Student: What surface does this binder cover? The target is telomeric repeat-binding factor 2-interacting protein 1, from fireflies (Lampyridae).

Target sequence: MSGYRPPYTIKEEKLILKYIIKHQGYYQLRGRKFWVQMEESLPGERTWQSMKEHFRKQMIPNIANPLYNLSSKEISFIRDGYKVSANDGNDAKQTKYPARNLDEYMTSDESD

Starting binder, 68 residues: MLSKEQIDNILGEMQMGYHDMIDAMVKQLGKALGATSPEAKQALDELKFDLKDMVDKEFNKLYKLVDQ

Structure prediction before any mutation:
Amino acid sequence: MSGYRPPYTIKEEKLILKYIIKHQGYYQLRGRKFWVQMEESLPGERTWQSMKEHFRKQMIPNIANPLYNLSSKEISFIRDGYKVSANDGNDAKQTKYPARNLDEYMTSDESD
Amino acid sequence: MLSKEQIDNILGEMQMGYHDMIDAMVKQLGKALGATSPEAKQALDELKFDLKDMVDKEFNKLYKLVDQ
């Protein structure tokens, strides 16, 4: 059994962030295909699942980390894109109000 | 009627939900065992990633069906 995974480094995290920004993938962060493309493009052996999980658990909550060297605008694009595409349970508490526009209803059965 | 993209997204959310459950379970196990040494923490990390790898392998099978 081999559960060893080296910790992510800041360098690896910056590569992930640069890829997101370069490809403007702000609204694709909850899906699979964008992360699969990233796995195919970035050096190293991280799987798309590992990168997505690390992003979700460690990077997005700490997106303002100064070591990432992101502008306030880049932070907002990533944070907002991830939130808008989200259907996670934490954000479900906000679906009482029709969010933005039309597309909210087109996703159908928004929770109440 | 769900599109392939919608099904893919649902599977992705389920997969991350399993990751969250595994994190919570391993965290509770570490607390229950009083696992403070570096060796114990490493063993818990290895267990966590092994469980996530098992989940990921099962979901990879599902994604192949969606991609067909």
């Amino acid at each position: 059994m081999s559960g060893y995974r080296p910790p992510y480094t800041i360098k690896e995290e910056k590569l992930i962030l640069k890829y997101i920004i370069k490809h403007q993938g702000y609204y694709q962060l909850r899906g699979r295909k964008f992360w699969v493309q990233m796995e195919e493009s970035l050096p190293g052996e991280r799987t798309w699942q590992s990168m997505k999980e690390h992003f979700r658990k460690q990077m997005i909550p700490n997106i303002a980390n100064p070591l990432y060297n992101l502008s306030s605008k880049e932070i907002s694009f990533i944070r907002d894109g991830y939130k808008v595409s989200a259907n996670d349970g934490n954000d479900a508490k906000q679906t009482k109000y029709p969010a933005r526009n039309l597309d909210e209803y087109m996703t159908s059965d928004e929770s109440d | 009627m769900l599109s392939k993209e919608q099904i893919d997204n649902i599977l992705g959310e389920m997969q991350m939900g399993y990751h969250d459950m595994i994190d919570a379970m391993v965290k509770q196990l570490g607390k229950a065992l009083g696992a403070t040494s570096p060796e114990a923490k490493q063993a818990l990390d290895e267990l966590k990633f092994d469980l996530k790898d098992m989940v990921d392998k099962e979901f990879n099978k599902l994604y192949k069906l969606v991609d067909q």

Tutor: Its two helices cover a largely basic patch, including the target's helical residues Arg32, Trp48, Gln49, Lys52, Glu53, Arg56 and Lys57, and loop residues Gly3 and Arg5. All structures and binding outcomes here are computed, not measured.

Student: True or false: D23Q+D50S would outperform the starting parent.

Tutor: False, it is predicted to underperform, with no reliable placement. Helix 1 gives up Asp23's salt bridge to target Lys57, and helix 2 gives up Asp50, which hydrogen-bonds to the target's Gly3 backbone.

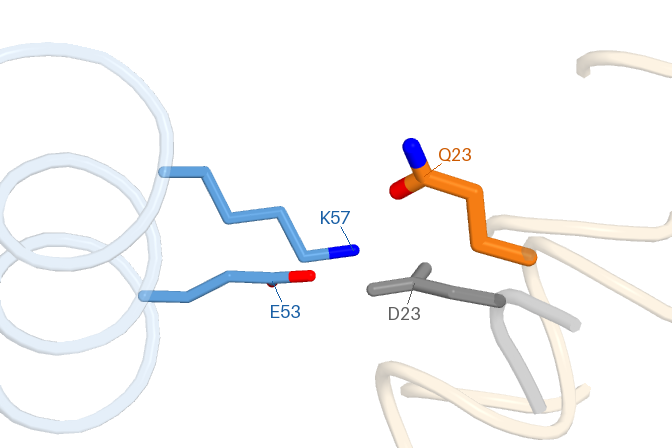
D23Q near target Glu53 and Lys57, with the old side chain gray, the new orange and target residues blue. These views use one predicted model apiece and draw its polar contacts as dashes; the text counts only contacts that most of the models share.

Student: Can I order F49K+D67Y without losing binding?

Tutor: Yes, predicted binding holds steady, though the parent stays. Helix 2 loses Phe49's packing on target Gly3 and Arg5, and Asp67's salt bridge to Arg32. The binder shifts, and new helix 1 contacts with target Gln28, Gly31 and Lys33 may compensate.

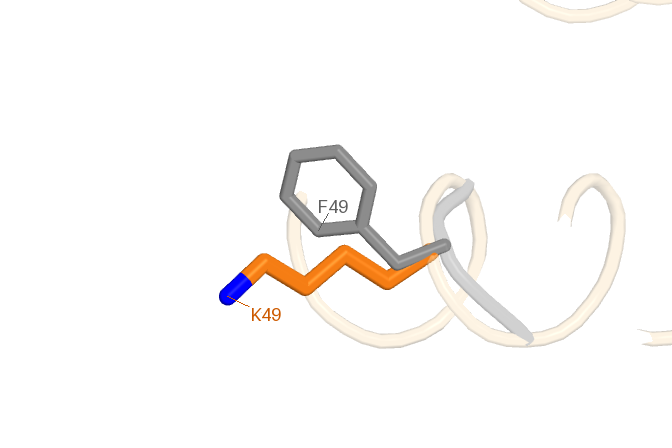
F49K, with the old binder overlaid on the new pose.

Student: Does G12H+F49Y bind more tightly than the parent?

Tutor: No, predicted binding is far weaker, and the docking uncertain. Gly12 in helix 1 grazes target Lys52, so a histidine ring may crowd that spot, while tyrosine adds a hydroxyl to the ring lying against target Arg5.

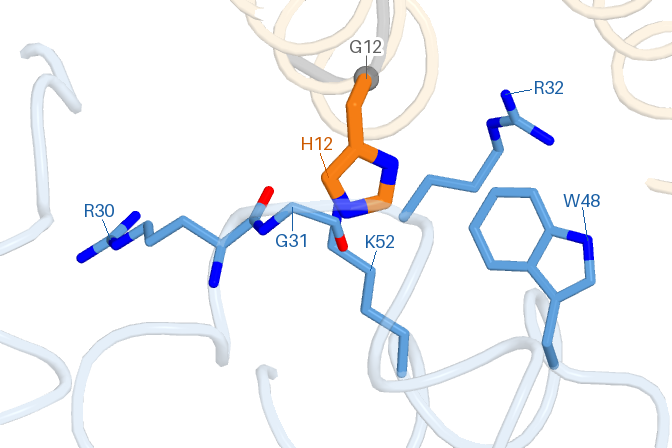
G12H on the earlier pose, near target Arg30, Gly31 and Lys52.

Student: Would D20Y+D67Q beat the parent?

Tutor: It is predicted to fall far short, without a convincing fit. Asp20 in helix 1 bridges target Arg56 and Lys57, which tyrosine cannot do. Since Asp67 was replaceable earlier, I suspect position 20.

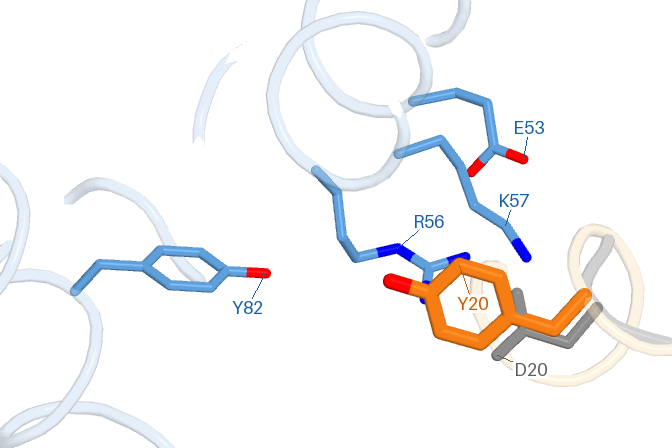
D20Y on the earlier pose, near target Arg56 and Lys57.

Student: Is E46L+D67F safe to order?

Tutor: No, predicted binding drops, leaving the placement unclear. Glu46 in helix 2 rests on target Gly3, and Asp67 pairs with Arg32. Greasy replacements may suit these polar surroundings poorly.

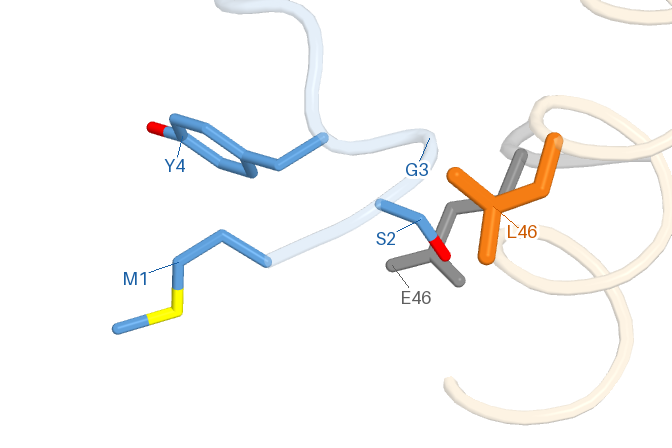
E46L beside target Ser2, Gly3 and Tyr4.

Student: Does Q15R+D23R tighten binding?

Tutor: No, the prediction is far weaker, with no trustworthy arrangement. Gln15 in helix 1 brushes target Trp48 and Gln49, and Asp23 pairs with Lys57. Arginines probably meet repulsion from this basic face.

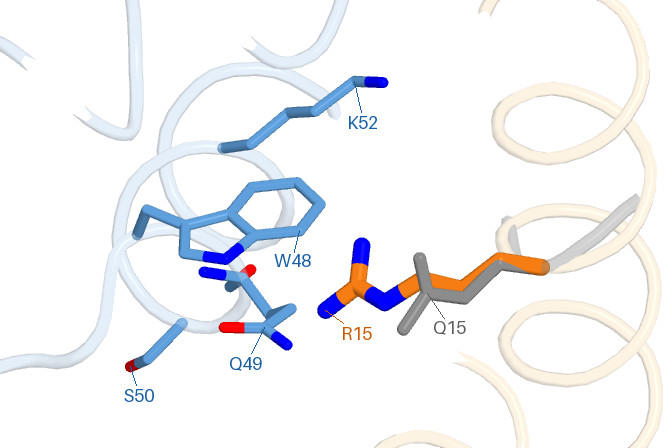
Q15R on the earlier pose, near target Trp48, Gln49 and Lys52.

Student: True or false: D8E+E46Q would outperform the parent.

Tutor: False, it is predicted to do far worse and docks unreliably. Asp8 in helix 1 packs and pairs with target Arg32. Glutamate keeps the charge but may reach too far, while Gln46 removes a charge beside target Gly3.

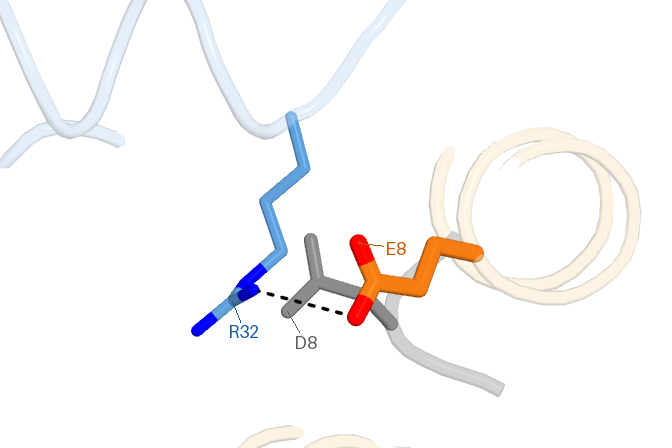
D8E beside target Arg32.

Student: Can I safely order D8E+D67W?

Tutor: No, expect a large drop and an unresolved fit. Both of the binder's salt-bridge partners for target Arg32 change. Two poor variants now share Glu8, which suggests length matters there without proving it.

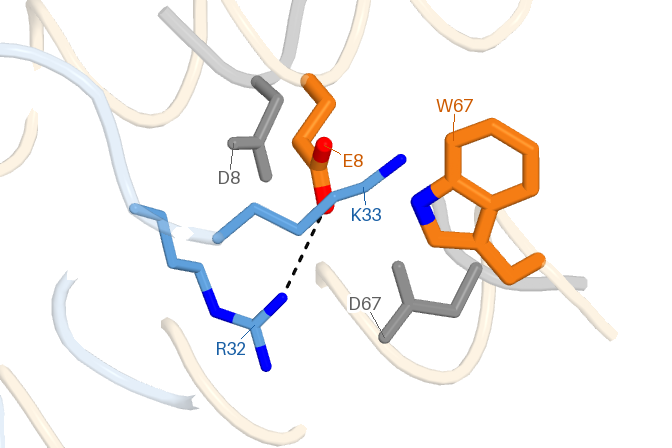
D8E+D67W near target Arg32 and Lys33.

Student: Does E5D+Q15E bind more tightly?

Tutor: Yes, far more tightly by prediction, and it becomes the parent. In helix 1, Glu5 had no lasting contact, but Asp5 bridges target Lys33. Glu15 goes from a glancing touch to packing and hydrogen bonding with target Gln49. Either acid could be responsible.

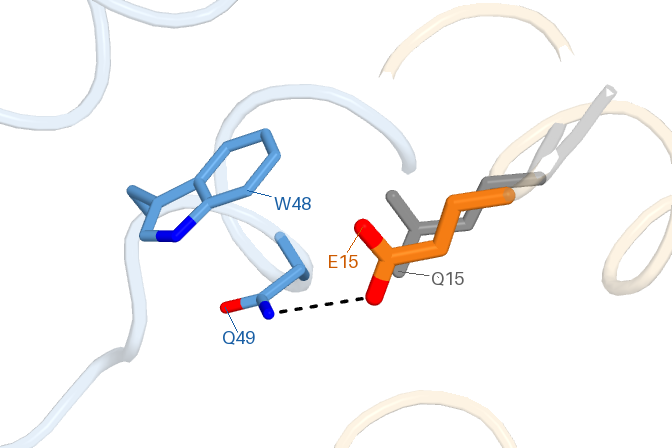
Q15E beside target Trp48 and Gln49.

Student: Would E15R+H19F outperform this parent?

Tutor: No, it is predicted to do far worse, with no dependable pose. Arginine reverses the charge facing target Gln49, and phenylalanine cannot make the hydrogen bond from helix 1's His19 to target Glu53.

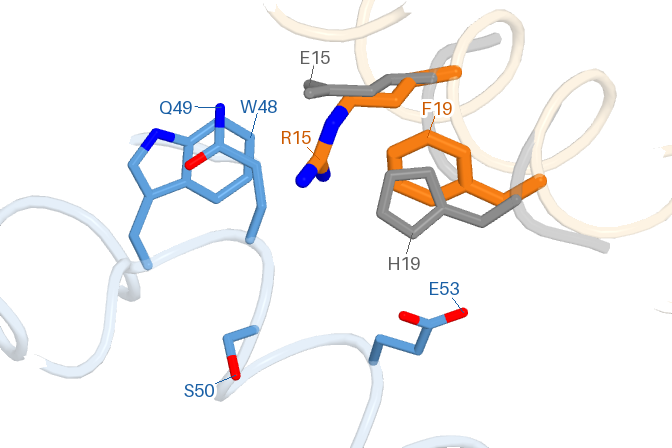
E15R+H19F on the earlier pose, near target Gln49 and Glu53.

Student: Can I order E15A+E46Q without losing binding?

Tutor: Yes, predicted binding improves, making this the parent. Ala15 trades the bond to target Gln49 for packing on Trp48, and Gln46 now hydrogen-bonds to the target's Gly3 backbone. Binder Asp8 switches to the backbone of target Arg32, and Asp5's bridge disappears. Gln46's presence here adds to the suspicion of Glu8.

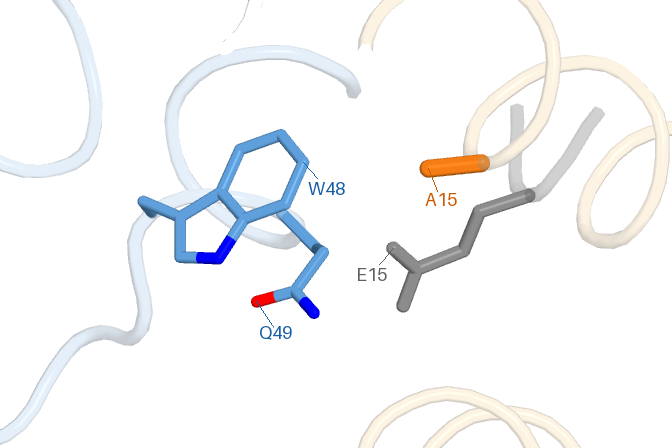
E15A beside target Trp48 and Gln49.

Student: Does A15E+Q42E bind more tightly?

Tutor: No, predicted binding is far weaker. Glu15 regains target Gln49 but gives up Trp48, while position 42 in helix 2, previously free, skims target Tyr4. The binder shifts, and its Asp8 swaps backbone bonds for the Arg32 salt bridge. These contacts hardly explain so large a loss.

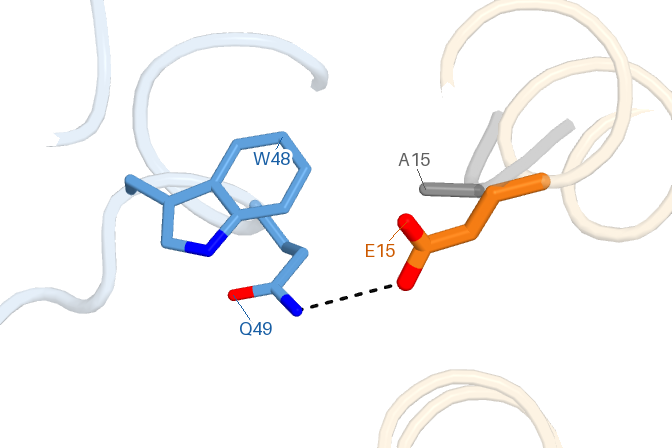
A15E beside target Trp48 and Gln49.

Student: True or false: G12N+A15E would outperform the parent.

Tutor: True, it is predicted to, and it becomes the parent. Gly12 offered only a backbone bond to target Lys52. Asn12 hydrogen-bonds to Lys52 and the Arg30 backbone, and packs on Gly31. In the shifted pose, binder Glu15 bonds to target Gln49 and Met16 reaches Arg30. Glu15 also appeared in the previous variant, so Asn12 is the likelier help.

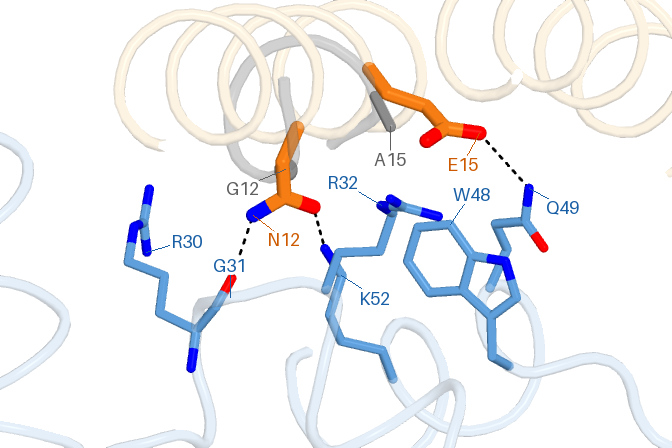
G12N+A15E with the old binder overlaid, near target Arg30, Gly31, Gln49 and Lys52.

Student: Is E13L+D56E safe to order?

Tutor: No, predicted binding falls sharply. Leucine loses helix 1's Glu13 salt bridge and packing with target Arg30. In helix 2, Glu56 keeps Asp56's contact with target Gln49 and adds a bridge to Arg5, but the binder moves, pulling its Met16 off Arg30 and Lys52.

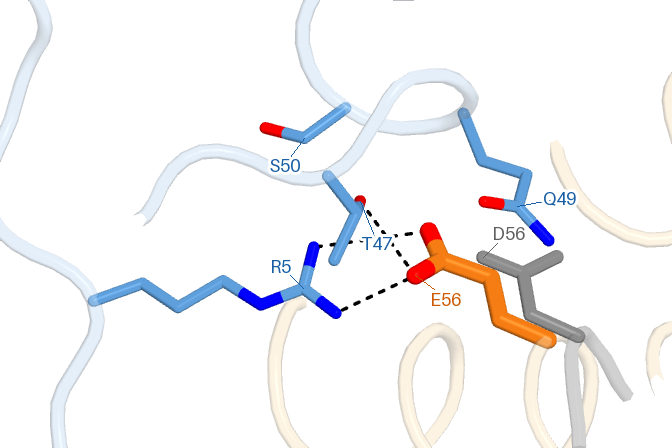
D56E near target Arg5 and Gln49.

Student: Does H19Y+D20E tighten binding?

Tutor: No, it is predicted to be much weaker. Tyr19 touches target Glu53 without histidine's hydrogen bond, and Glu20 bridges Arg56 but not Lys57. The pose shifts and contacts with target Arg30 are lost, perhaps because both replacements are larger.

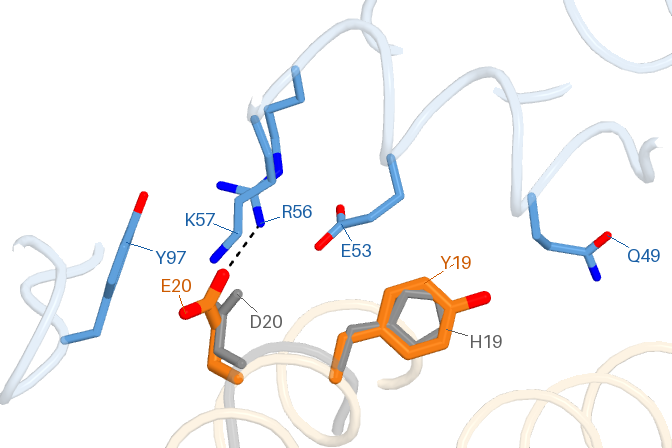
H19Y+D20E with the old binder overlaid, near target Glu53, Arg56 and Lys57.

Student: Would E15D+D20A beat the parent?

Tutor: It is predicted to trail badly. Asp15 seems too short to bond with target Gln49 and only grazes Trp48, while Ala20 loses the bridges to Arg56 and Lys57. Contacts with the target's Arg30 loop also fade.

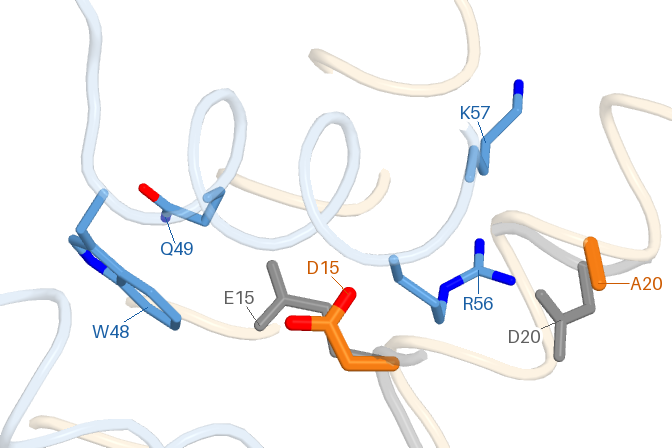
E15D+D20A near target Trp48, Gln49, Arg56 and Lys57.

Student: Can I order D8G+E13R without worry?

Tutor: No, expect far weaker binding and uncertain docking. Glycine removes the bridge to target Arg32 and may loosen helix 1, while Arg13 puts a positive charge where glutamate paired with target Arg30.

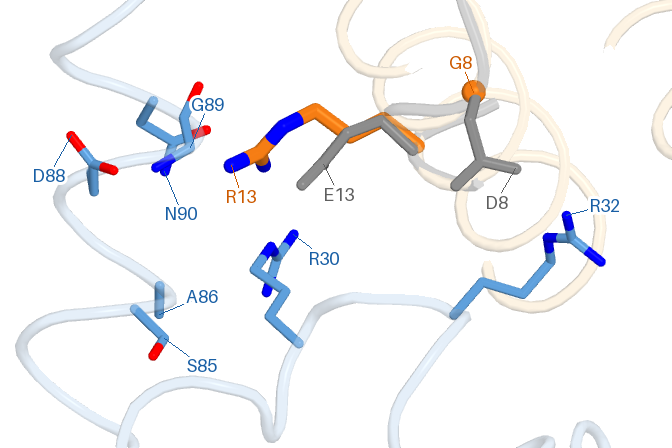
D8G+E13R on the earlier pose, near target Arg30 and Arg32.

Student: Does D8R+F49Y bind more tightly?

Tutor: No, the prediction is far weaker. Arg8 replaces attraction to target Arg32 with likely repulsion, and Tyr49 leaves target Arg5, just brushing Gln58. The binder shifts and loses its Asp67 bridge too.

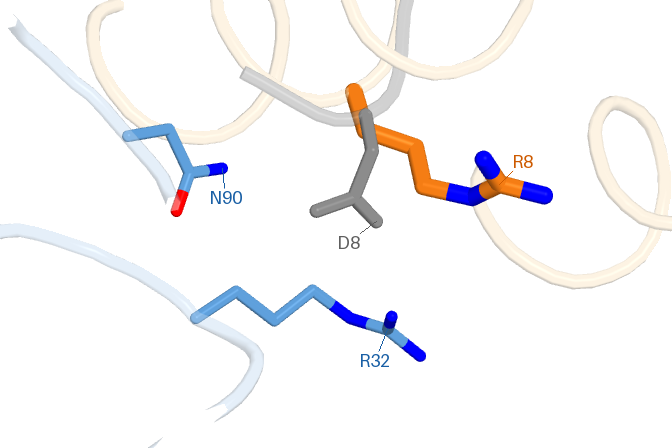
D8R near target Arg32 and Asn90.

Student: True or false: H19Q+Y63E would outperform the parent.

Tutor: False, it is predicted to do far worse, with no credible placement. It replaces His19, which bonds to target Glu53, and helix 2's Tyr63, which lies against target Arg32 and Trp48. Glutamate probably cannot substitute for that broad ring.

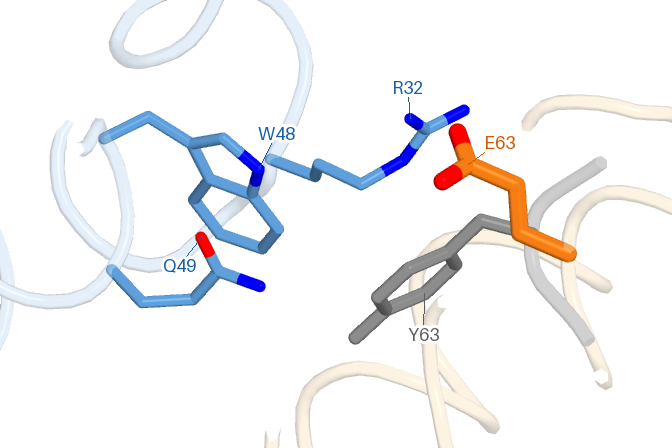
Y63E on the earlier pose, near target Arg32 and Trp48.

Student: Which design is best overall?

Tutor: The one carrying E5D+G12N+Q15E+E46Q, predicted to bind far better than the start, with a confidently modelled interface.

Final sequence: MLSKDQIDNILNEMEMGYHDMIDAMVKQLGKALGATSPEAKQALDQLKFDLKDMVDKEFNKLYKLVDQ

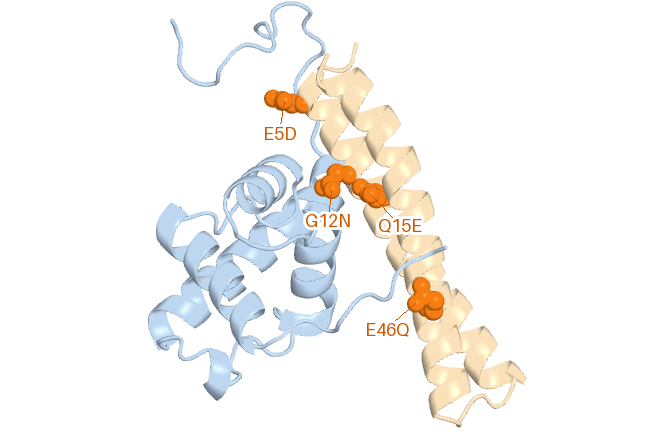
The final complex, target pale blue and binder pale orange, with changed side chains as orange spheres.

Student: What does this target want from a binder?

Tutor: The predictions favor an acidic helix 1: Asp8 for target Arg32, Glu13 for Arg30, Asp20 for Arg56 and Lys57, and Asp23 for Lys57. Between them, binder Asn12 bonds to the Arg30 loop and Lys52, Met16 packs against basic side chains, and His19 bonds to Glu53. Position 15 accommodates glutamate for target Gln49 or alanine for Trp48, depending on the other mutations.

On helix 2, they favor keeping aromatic Tyr63 against target Arg32 and Trp48, with Asp56 and Asn60 facing Gln49. Binder Phe49 and Asp67 look less essential.

They disfavor arginine along helix 1's binding face, extra bulk at 19 and 20, and assuming aspartate and glutamate are interchangeable. Because the mutations came in pairs, each single-position preference remains an inference.